Designing a minibinder against a rosid glutathione transferase

This site on a glutathione transferase from rosids poses a problem of mixed chemistry. Aromatic and aliphatic side chains lie among polar and charged ones, so a binder must cover oily surface without stranding polar groups away from water. The starting point is a helical minibinder of 80 residues. All structures and all changes in binding described here come from computation, and none has been confirmed by measurement.

Target sequence: MVMQPFGQVPAFEEGDLKLFESRATTHYIAHEYADKGTQLLLPGSNKTMAVFQLWKEVEAHQFDPPSTKLVFELRYKPHFGMTTDTAVVEEYEAKFAKVLDVYEARLAESKYLACDHFTLADLHHLPTVQYLLGSSAKKLFDSRPHVSAWVADITARPAWSKVMGMLKQ

Starting binder: MRRTELLRDIVESARRWFEENPDRLTAERLLNSVFGLPVELALALELDPPDDEDEDEVDDLVREIIEVMREAEEHWRRRR

Modelled complex:
């Protein structure tokens, strides 16, 4: 059985459905449960759906790569007794800062990335944002007031706080 | 469908993946993979609980997924 053909988790199965990218899995779940909780999709006109898709793609292709590299160097390496590569941190802090400048401009115009309420476009940022808040990279969020407010808002959601609280146990 | 059923699907899928792929993780792949599970958990917890939901069962399911994540990290640690 091929649960995850690229060796990544999470894999997801429901009946005969098999998915293996978390961002695809969350979209499927949000669609299937759209009327049973927080509305995390942005249905509507083609334009609102395009903006929603845009910010999901920006997270996956622009935000995630540098933020994940920084989490690996600043949190994971120390956790596993490995030595942080400061040259890599400097490089990726510079790259990530440019991404956050784009976010600062967007969040000055919109409370959340896609629209005026929390969606999957915001939710997908939570893991790397949470881990970077516990590192020296926190300064990159703190120096950008709209990013800082958005980070505080999304990490304070009760669902996320519950998961993070249980992870610390 | 109840969110406990969704949480069970997430648990079973995660456990099956780690049982089938314990030796194929790089550190970067492990990191990327384990970040997805907390997002799926948070999404499930954004759903409305039904009136008759057992909160202890929900908490137990979330703990199971966290245990899978910790087992994966420990497995990787032993092999580095």
């Amino acid at each position: 059985m091929v649960m995850q053909p690229f060796g990544q988790v999470p894999a997801f199965e429901e009946g005969d459905l098999k998915l293996f990218e978390s961002r695809a899995t969350t979209h499927y779940i949000a669609h299937e449960y759209a009327d049973k909780g927080t509305q995390l999709l942005l249905p509507g006109s083609n334009k609102t759906m395009a903006v929603f898709q845009l910010w999901k793609e920006v997270e996956a292709h622009q935000f995630d790569p540098p933020s994940t590299k920084l989490v690996f160097e600043l949190r994971y390496k120390p956790h596993f007794g490995m030595t942080t590569d400061t040259a890599v941190v400097e490089e990726y802090e510079a790259k990530f800062a440019k991404v956050l400048d784009v976010y600062e401009a967007r969040l000055a115009e919109s409370k959340y990335l896609a629209c005026d309420h929390f969606t999957l476009a915001d939710l997908h940022h939570l893991p790397t944002v949470q881990y970077l808040l516990g590192s020296s990279a926190k300064k990159l969020f703190d120096s950008r007031p709209h990013v800082s407010a958005w980070v505080a808002d999304i990490t304070a959601r009760p669902a996320w706080s519950k998961v993070m609280g249980m992870l610390k146990q | 469908m109840r969110r406990t059923e969704l949480l069970r699907d997430i648990v079973e899928s995660a456990r099956r993946w780690f049982e089938e792929n314990p030796d194929r993780l790089t550190a970067e792949r492990l990191l990327n993979s384990v970040f997805g599970l907390p997002v799926e958990l948070a999404l499930a917890l954004e759903l409305d609980p039904p009136d008759d939901e057992d909160e202890d069962e929900v908490d137990d399911l979330v703990r199971e997924i966290i245990e899978v994540m910790r087992e994966a990290e420990e497995h990787w640690r032993r092999r580095r």

Mutations always refer to the binder, and each design is built on and compared with the best design so far.

1. What does I10V do in the first helix? Result: It is predicted to destabilize the complex. Binder I10 rests against target F12, a strand residue, whereas valine, one carbon shorter, makes no lasting contact. The position probably needs enough reach to meet the ring. The starting design is kept.

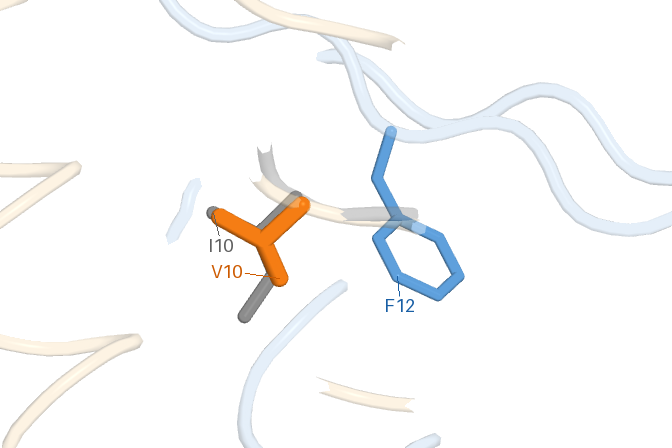
I10V beside target F12, with the old side chain in gray, the new one in orange and target residues in blue. These views use one predicted model apiece and draw its polar contacts as dashes; the text follows the consensus of the predictions, so the two can differ.

2. How does I10L/L41F fare? Result: Predicted binding is essentially unchanged. Leucine, the same size as isoleucine, still meets target F12. In the second helix, binder L41 lies against target V163, which the larger phenylalanine only grazes. The extra bulk appears to add little, and neither mutation is kept.

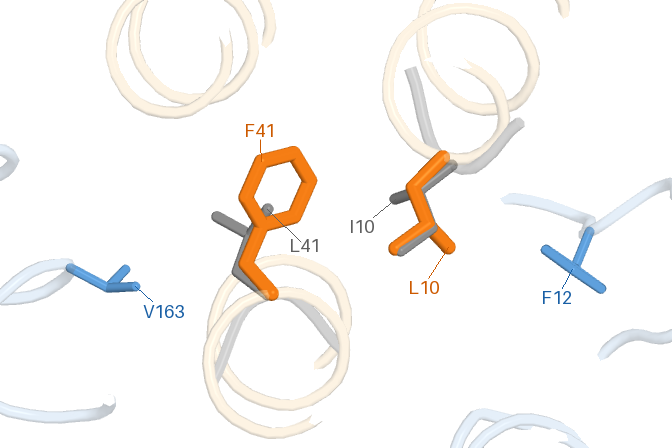
I10L/L41F with target F12 and V163.

3. What follows from I10K/L43R? Result: This design is predicted to bind far more weakly, and it is dropped. Lysine gives up target F12 and only brushes F20. In the second helix, binder L43 touches target T26, I29 and L40, but arginine trades these for L123, and the binder sits differently on the target. Placing charges against largely nonpolar surface is a likely cause, though the blame cannot be divided between them.

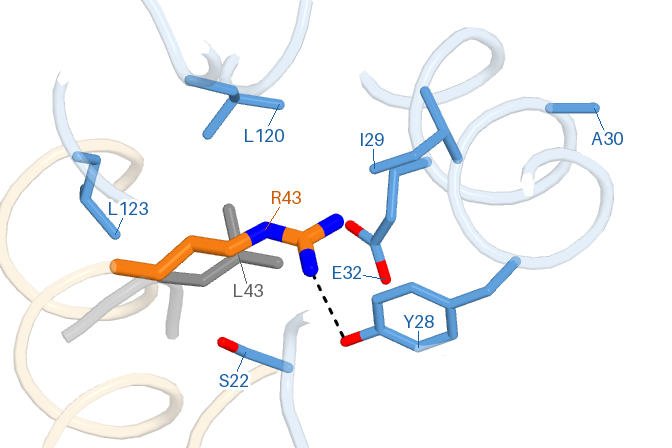
L43R with target residues including S22, I29, A30, L120 and L123.

4. What about M1Q, at the start of the chain? Result: The mutation is predicted to be neutral. Binder M1 leans on target Y33, while the more polar glutamine finds no stable partner. This contact at a chain end seems to be worth little. M1 stays.

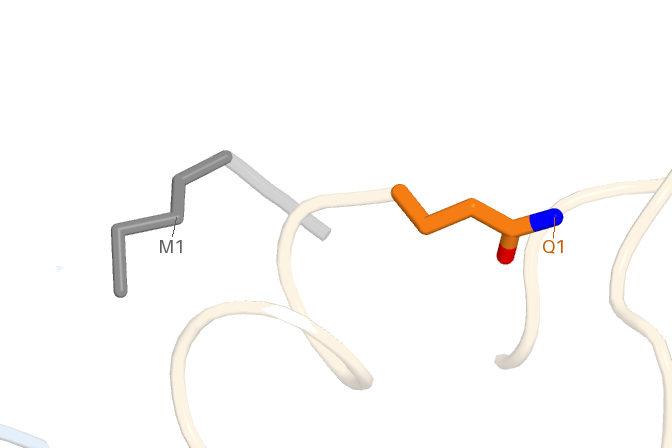
M1Q, with the old binder overlaid on the new pose and no target residue near enough to draw.

5. How does E73S in the third helix compare? Result: It comes out about level in the prediction. Binder E73 hydrogen-bonds to target Y76 and lies against F80; serine loses the bond and hardly reaches F80. Water may compete well enough for these polar groups that the bond yields little net gain. E73 is retained.

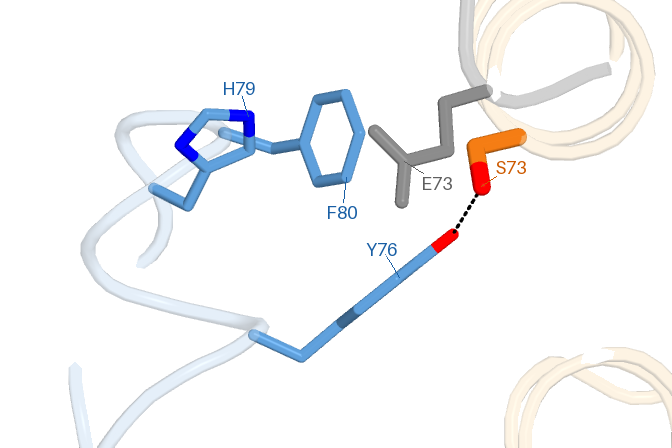
E73S with target Y76, H79 and F80.

6. What is the effect of W17H in the first helix? Result: Predicted binding stays about the same. Like tryptophan, histidine contacts target loop residues Q4, Q8 and V9 and hydrogen-bonds to the backbone of Q8. A smaller ring that also offers an NH seems able to do the same job. The mutation is not carried forward.

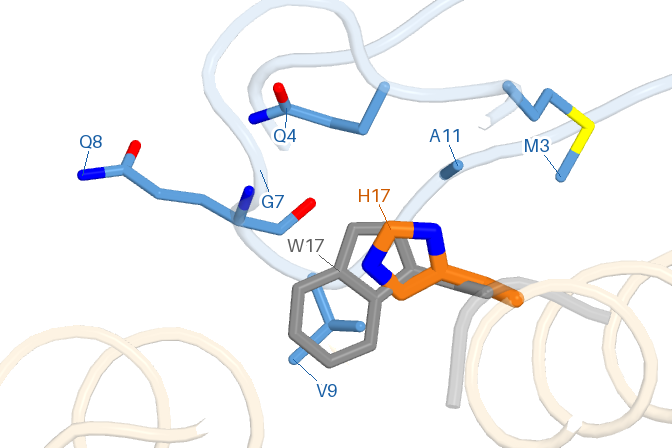
W17H with target residues including Q4, Q8 and V9.

7. What happens with R80M, at the binder's C-terminus? Result: It is predicted to be neutral and is set aside. Arginine contacts target M82, and methionine touches both M82 and F80. Nonpolar neighbors suit methionine, but a terminal residue may be too mobile to profit from them.

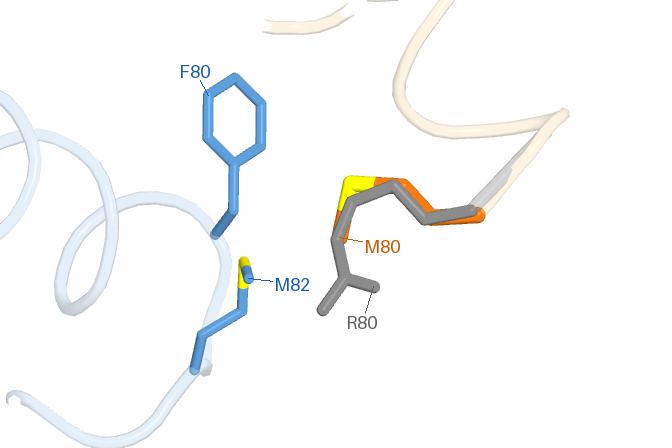
R80M with target F80 and M82.

8. How does L43A fare? Result: It is predicted to stabilize the complex. Alanine keeps the contacts with target T26 and I29 and gives up L40. Elsewhere on the second helix, binder V34 gains target Y76, binder F35 gains target T68, and binder E40 gains target S22. A small side chain may let the whole helix settle more closely, which would also fit the poor showing of the design carrying arginine here. This becomes the best design so far.

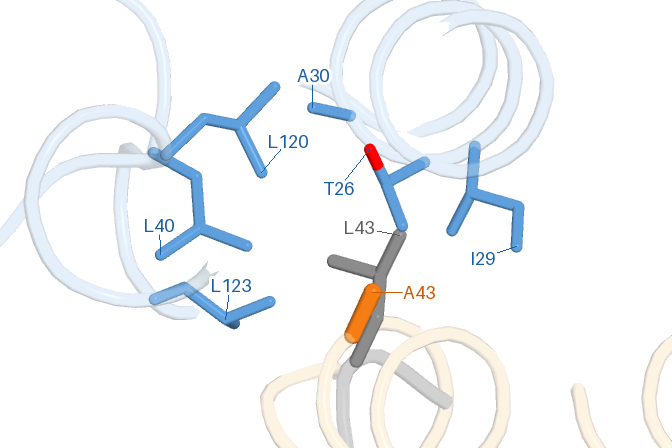
L43A with target residues including T26, I29, L40 and L123.

9. What does A27P do, early in the second helix? Result: Predicted binding is about unchanged. Alanine touches target F72, and the proline ring reaches Y76 as well. Proline is often tolerated near the start of a helix, but the added contact brings no evident gain. A27 stays.

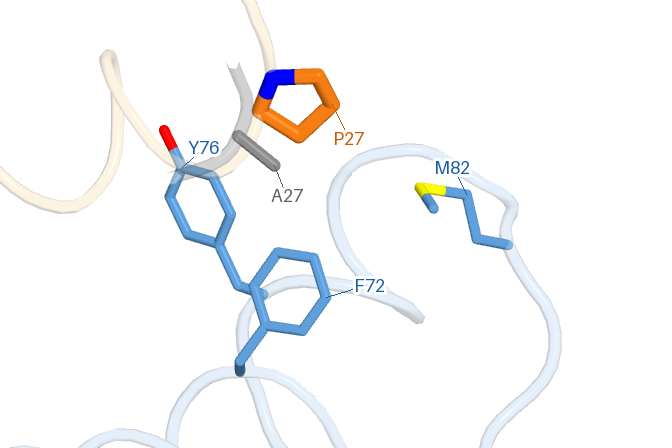
A27P with target F72, Y76 and M82.

10. What comes of V58I/D59E in the third helix? Result: The pair falls far behind in the prediction and is dropped. Binder residue 58 only skims target K162 in either form. Binder D59 makes a salt bridge with K162; the longer glutamate loses it while still touching target M166. Binder E55 pairs with K162 instead, and binder D48 loses its backbone hydrogen bond to target K36. Exact placement of the charge may matter, although V58I could share the responsibility.

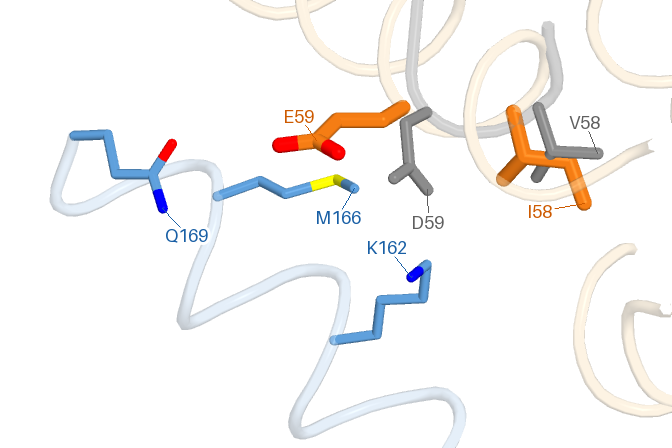
V58I/D59E with target K162, M166 and Q169.

11. How does V39T/I66N compare? Result: It is predicted to be deleterious, and neither mutation is kept. In the second helix, binder V39 contacts target L123 and H124, but threonine retains only L123. In the third, binder I66 contacts target M166 and L167, but asparagine retains only L167. Both mutations put polar groups against oily side chains, which probably costs water interactions without replacing them. Their separate effects are unknown.

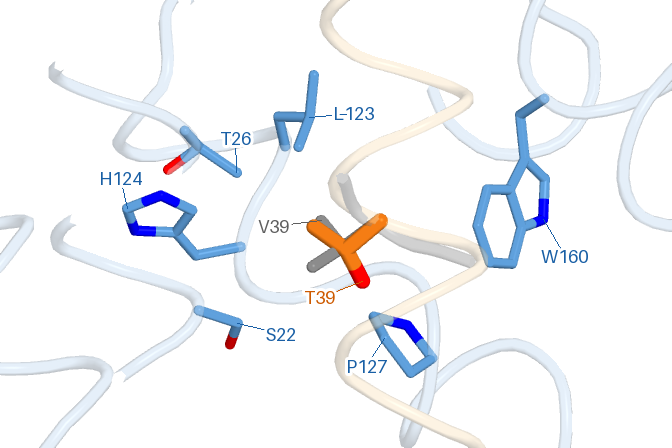
V39T with target residues including T26, L123, H124 and P127.

12. What does R2T/R80Q do at the two ends of the binder? Result: Predicted binding is improved. Position 2 has no persistent target contact before or after. In the best design so far, binder R80 lies against target F80 and hydrogen-bonds to its backbone, and glutamine keeps neither interaction. Small gains appear elsewhere, such as binder L31 meeting target T68, but the contacts do not really explain the result. Both mutations are carried forward.

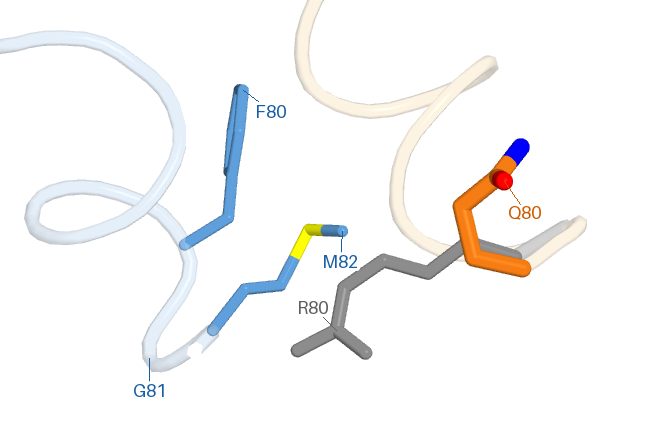
R80Q with target F80, G81 and M82.

13. How does A27P fare in this new background? Result: It is again predicted to be neutral. Proline adds target Y76 to the existing F72 contact. The backbone at binder L30 and L31 gains hydrogen bonds to Y76, while binder E73 loses its own, so the changes may cancel. Alanine is retained.

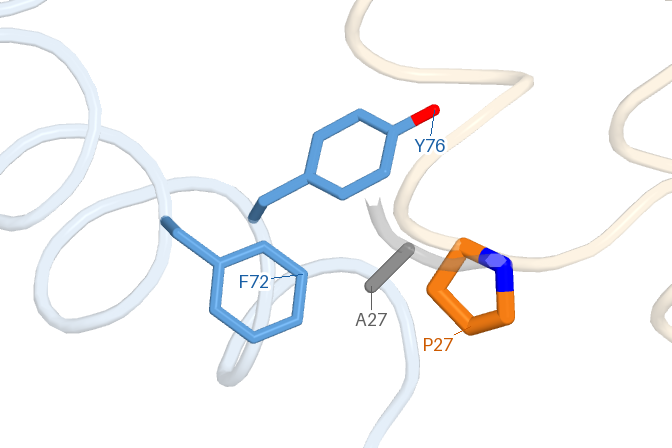
A27P with target F72 and Y76.

14. What is the effect of S33A/P38L in the second helix? Result: This design is predicted to bind more tightly. Binder S33 contacts target V9, whereas alanine only grazes Q8, V9 and P10. Binder P38 touches target W160, and leucine extends across P127, W160 and M164. Fuller coverage of this hydrophobic patch is a plausible reason, and both new residues favor a helix, but neither is tested alone. The pair joins the best design so far.

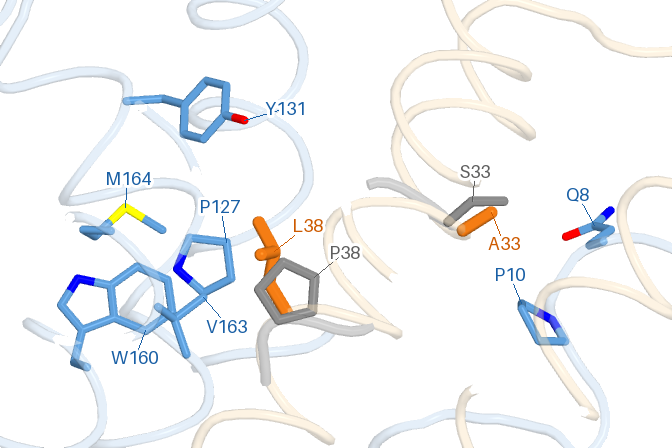
S33A/P38L with target residues including Q8, P10, P127, W160 and M164.

15. What about L31M/E40M, on the same helix? Result: The prediction puts it about level, and it is not adopted. Methionine at 31 keeps leucine's contacts with target T68, F72 and Y76 and adds V71. Binder E40 touches target S22 and T25, and its replacement keeps only T25. Either both mutations are tolerated or their effects offset each other.

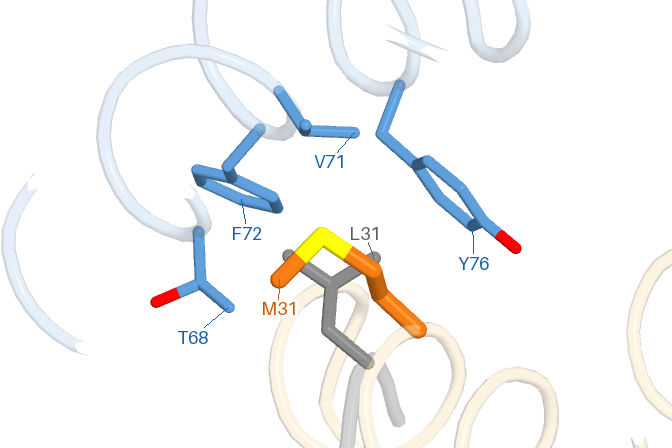
L31M with target T68, V71, F72 and Y76.

16. How does D9G/L30H compare? Result: Predicted binding is reduced. In the first helix, binder D9 touches target F12 and sits near the like-charged E14. Glycine removes that repulsion, but also loses the contact and tends to loosen helices. In the second helix, binder L30 lies against target Y76; histidine keeps this contact and adds a hydrogen bond, while binder E73 loses its hold on Y76. Either mutation could be responsible, and both are dropped.

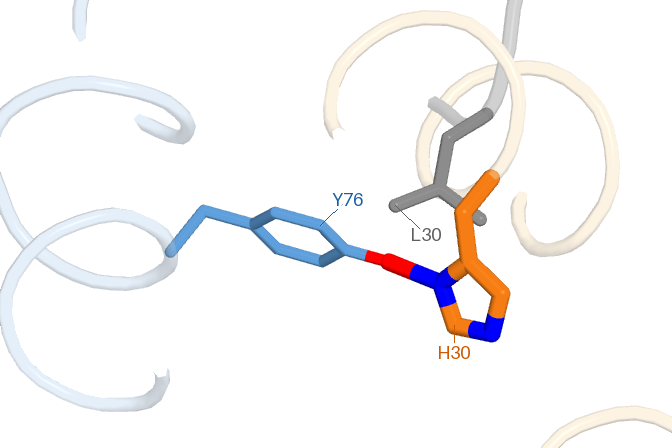
L30H beside target Y76.

The best design overall is design 14, which carries R2T/S33A/P38L/L43A/R80Q. It comes out far ahead of the starting binder in the prediction, and its interface is modelled with confidence.

Final binder: MTRTELLRDIVESARRWFEENPDRLTAERLLNAVFGLLVELAAALELDPPDDEDEDEVDDLVREIIEVMREAEEHWRRRQ

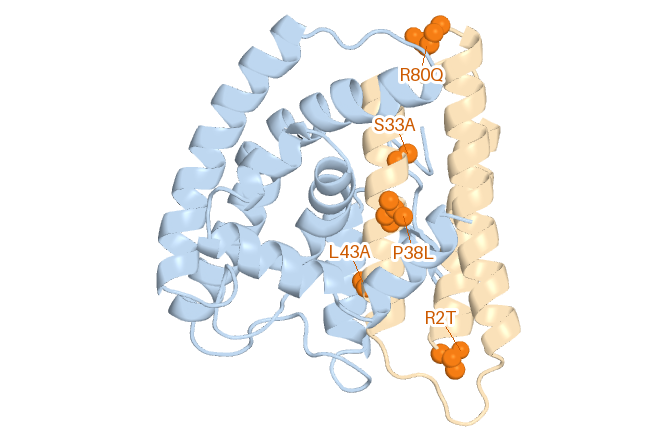
The final complex, with the target in pale blue, the binder in pale orange and the side chains that differ from the start as orange spheres.

What does this target want from a binder? The predictions favor a closely seated, largely hydrophobic second helix. That means a small residue at binder position 43 facing target T26 and I29, probably leucine at 38 over target P127, W160 and M164, and a nonpolar residue at 39 beside target L123. Leucine or methionine at 31 suits target F72 and Y76. On the flanking helices, the favored designs have isoleucine or leucine at 10 against target F12, a nonpolar residue at 66 against target M166 and L167, and aspartate at 59 paired with target K162. Binder F35 and E46 also make extensive modelled contacts, though neither is varied.

The predictions argue against shortening position 10. They also disfavor, on the evidence of paired mutations only, charges at 10 and 43, polar residues at 39 and 66, V58I/D59E and D9G/L30H. Binder positions 1, 17, 27, 73 and 80 tolerate the substitutions tried, and an extra contact at 27 or 80 does not by itself improve predicted binding.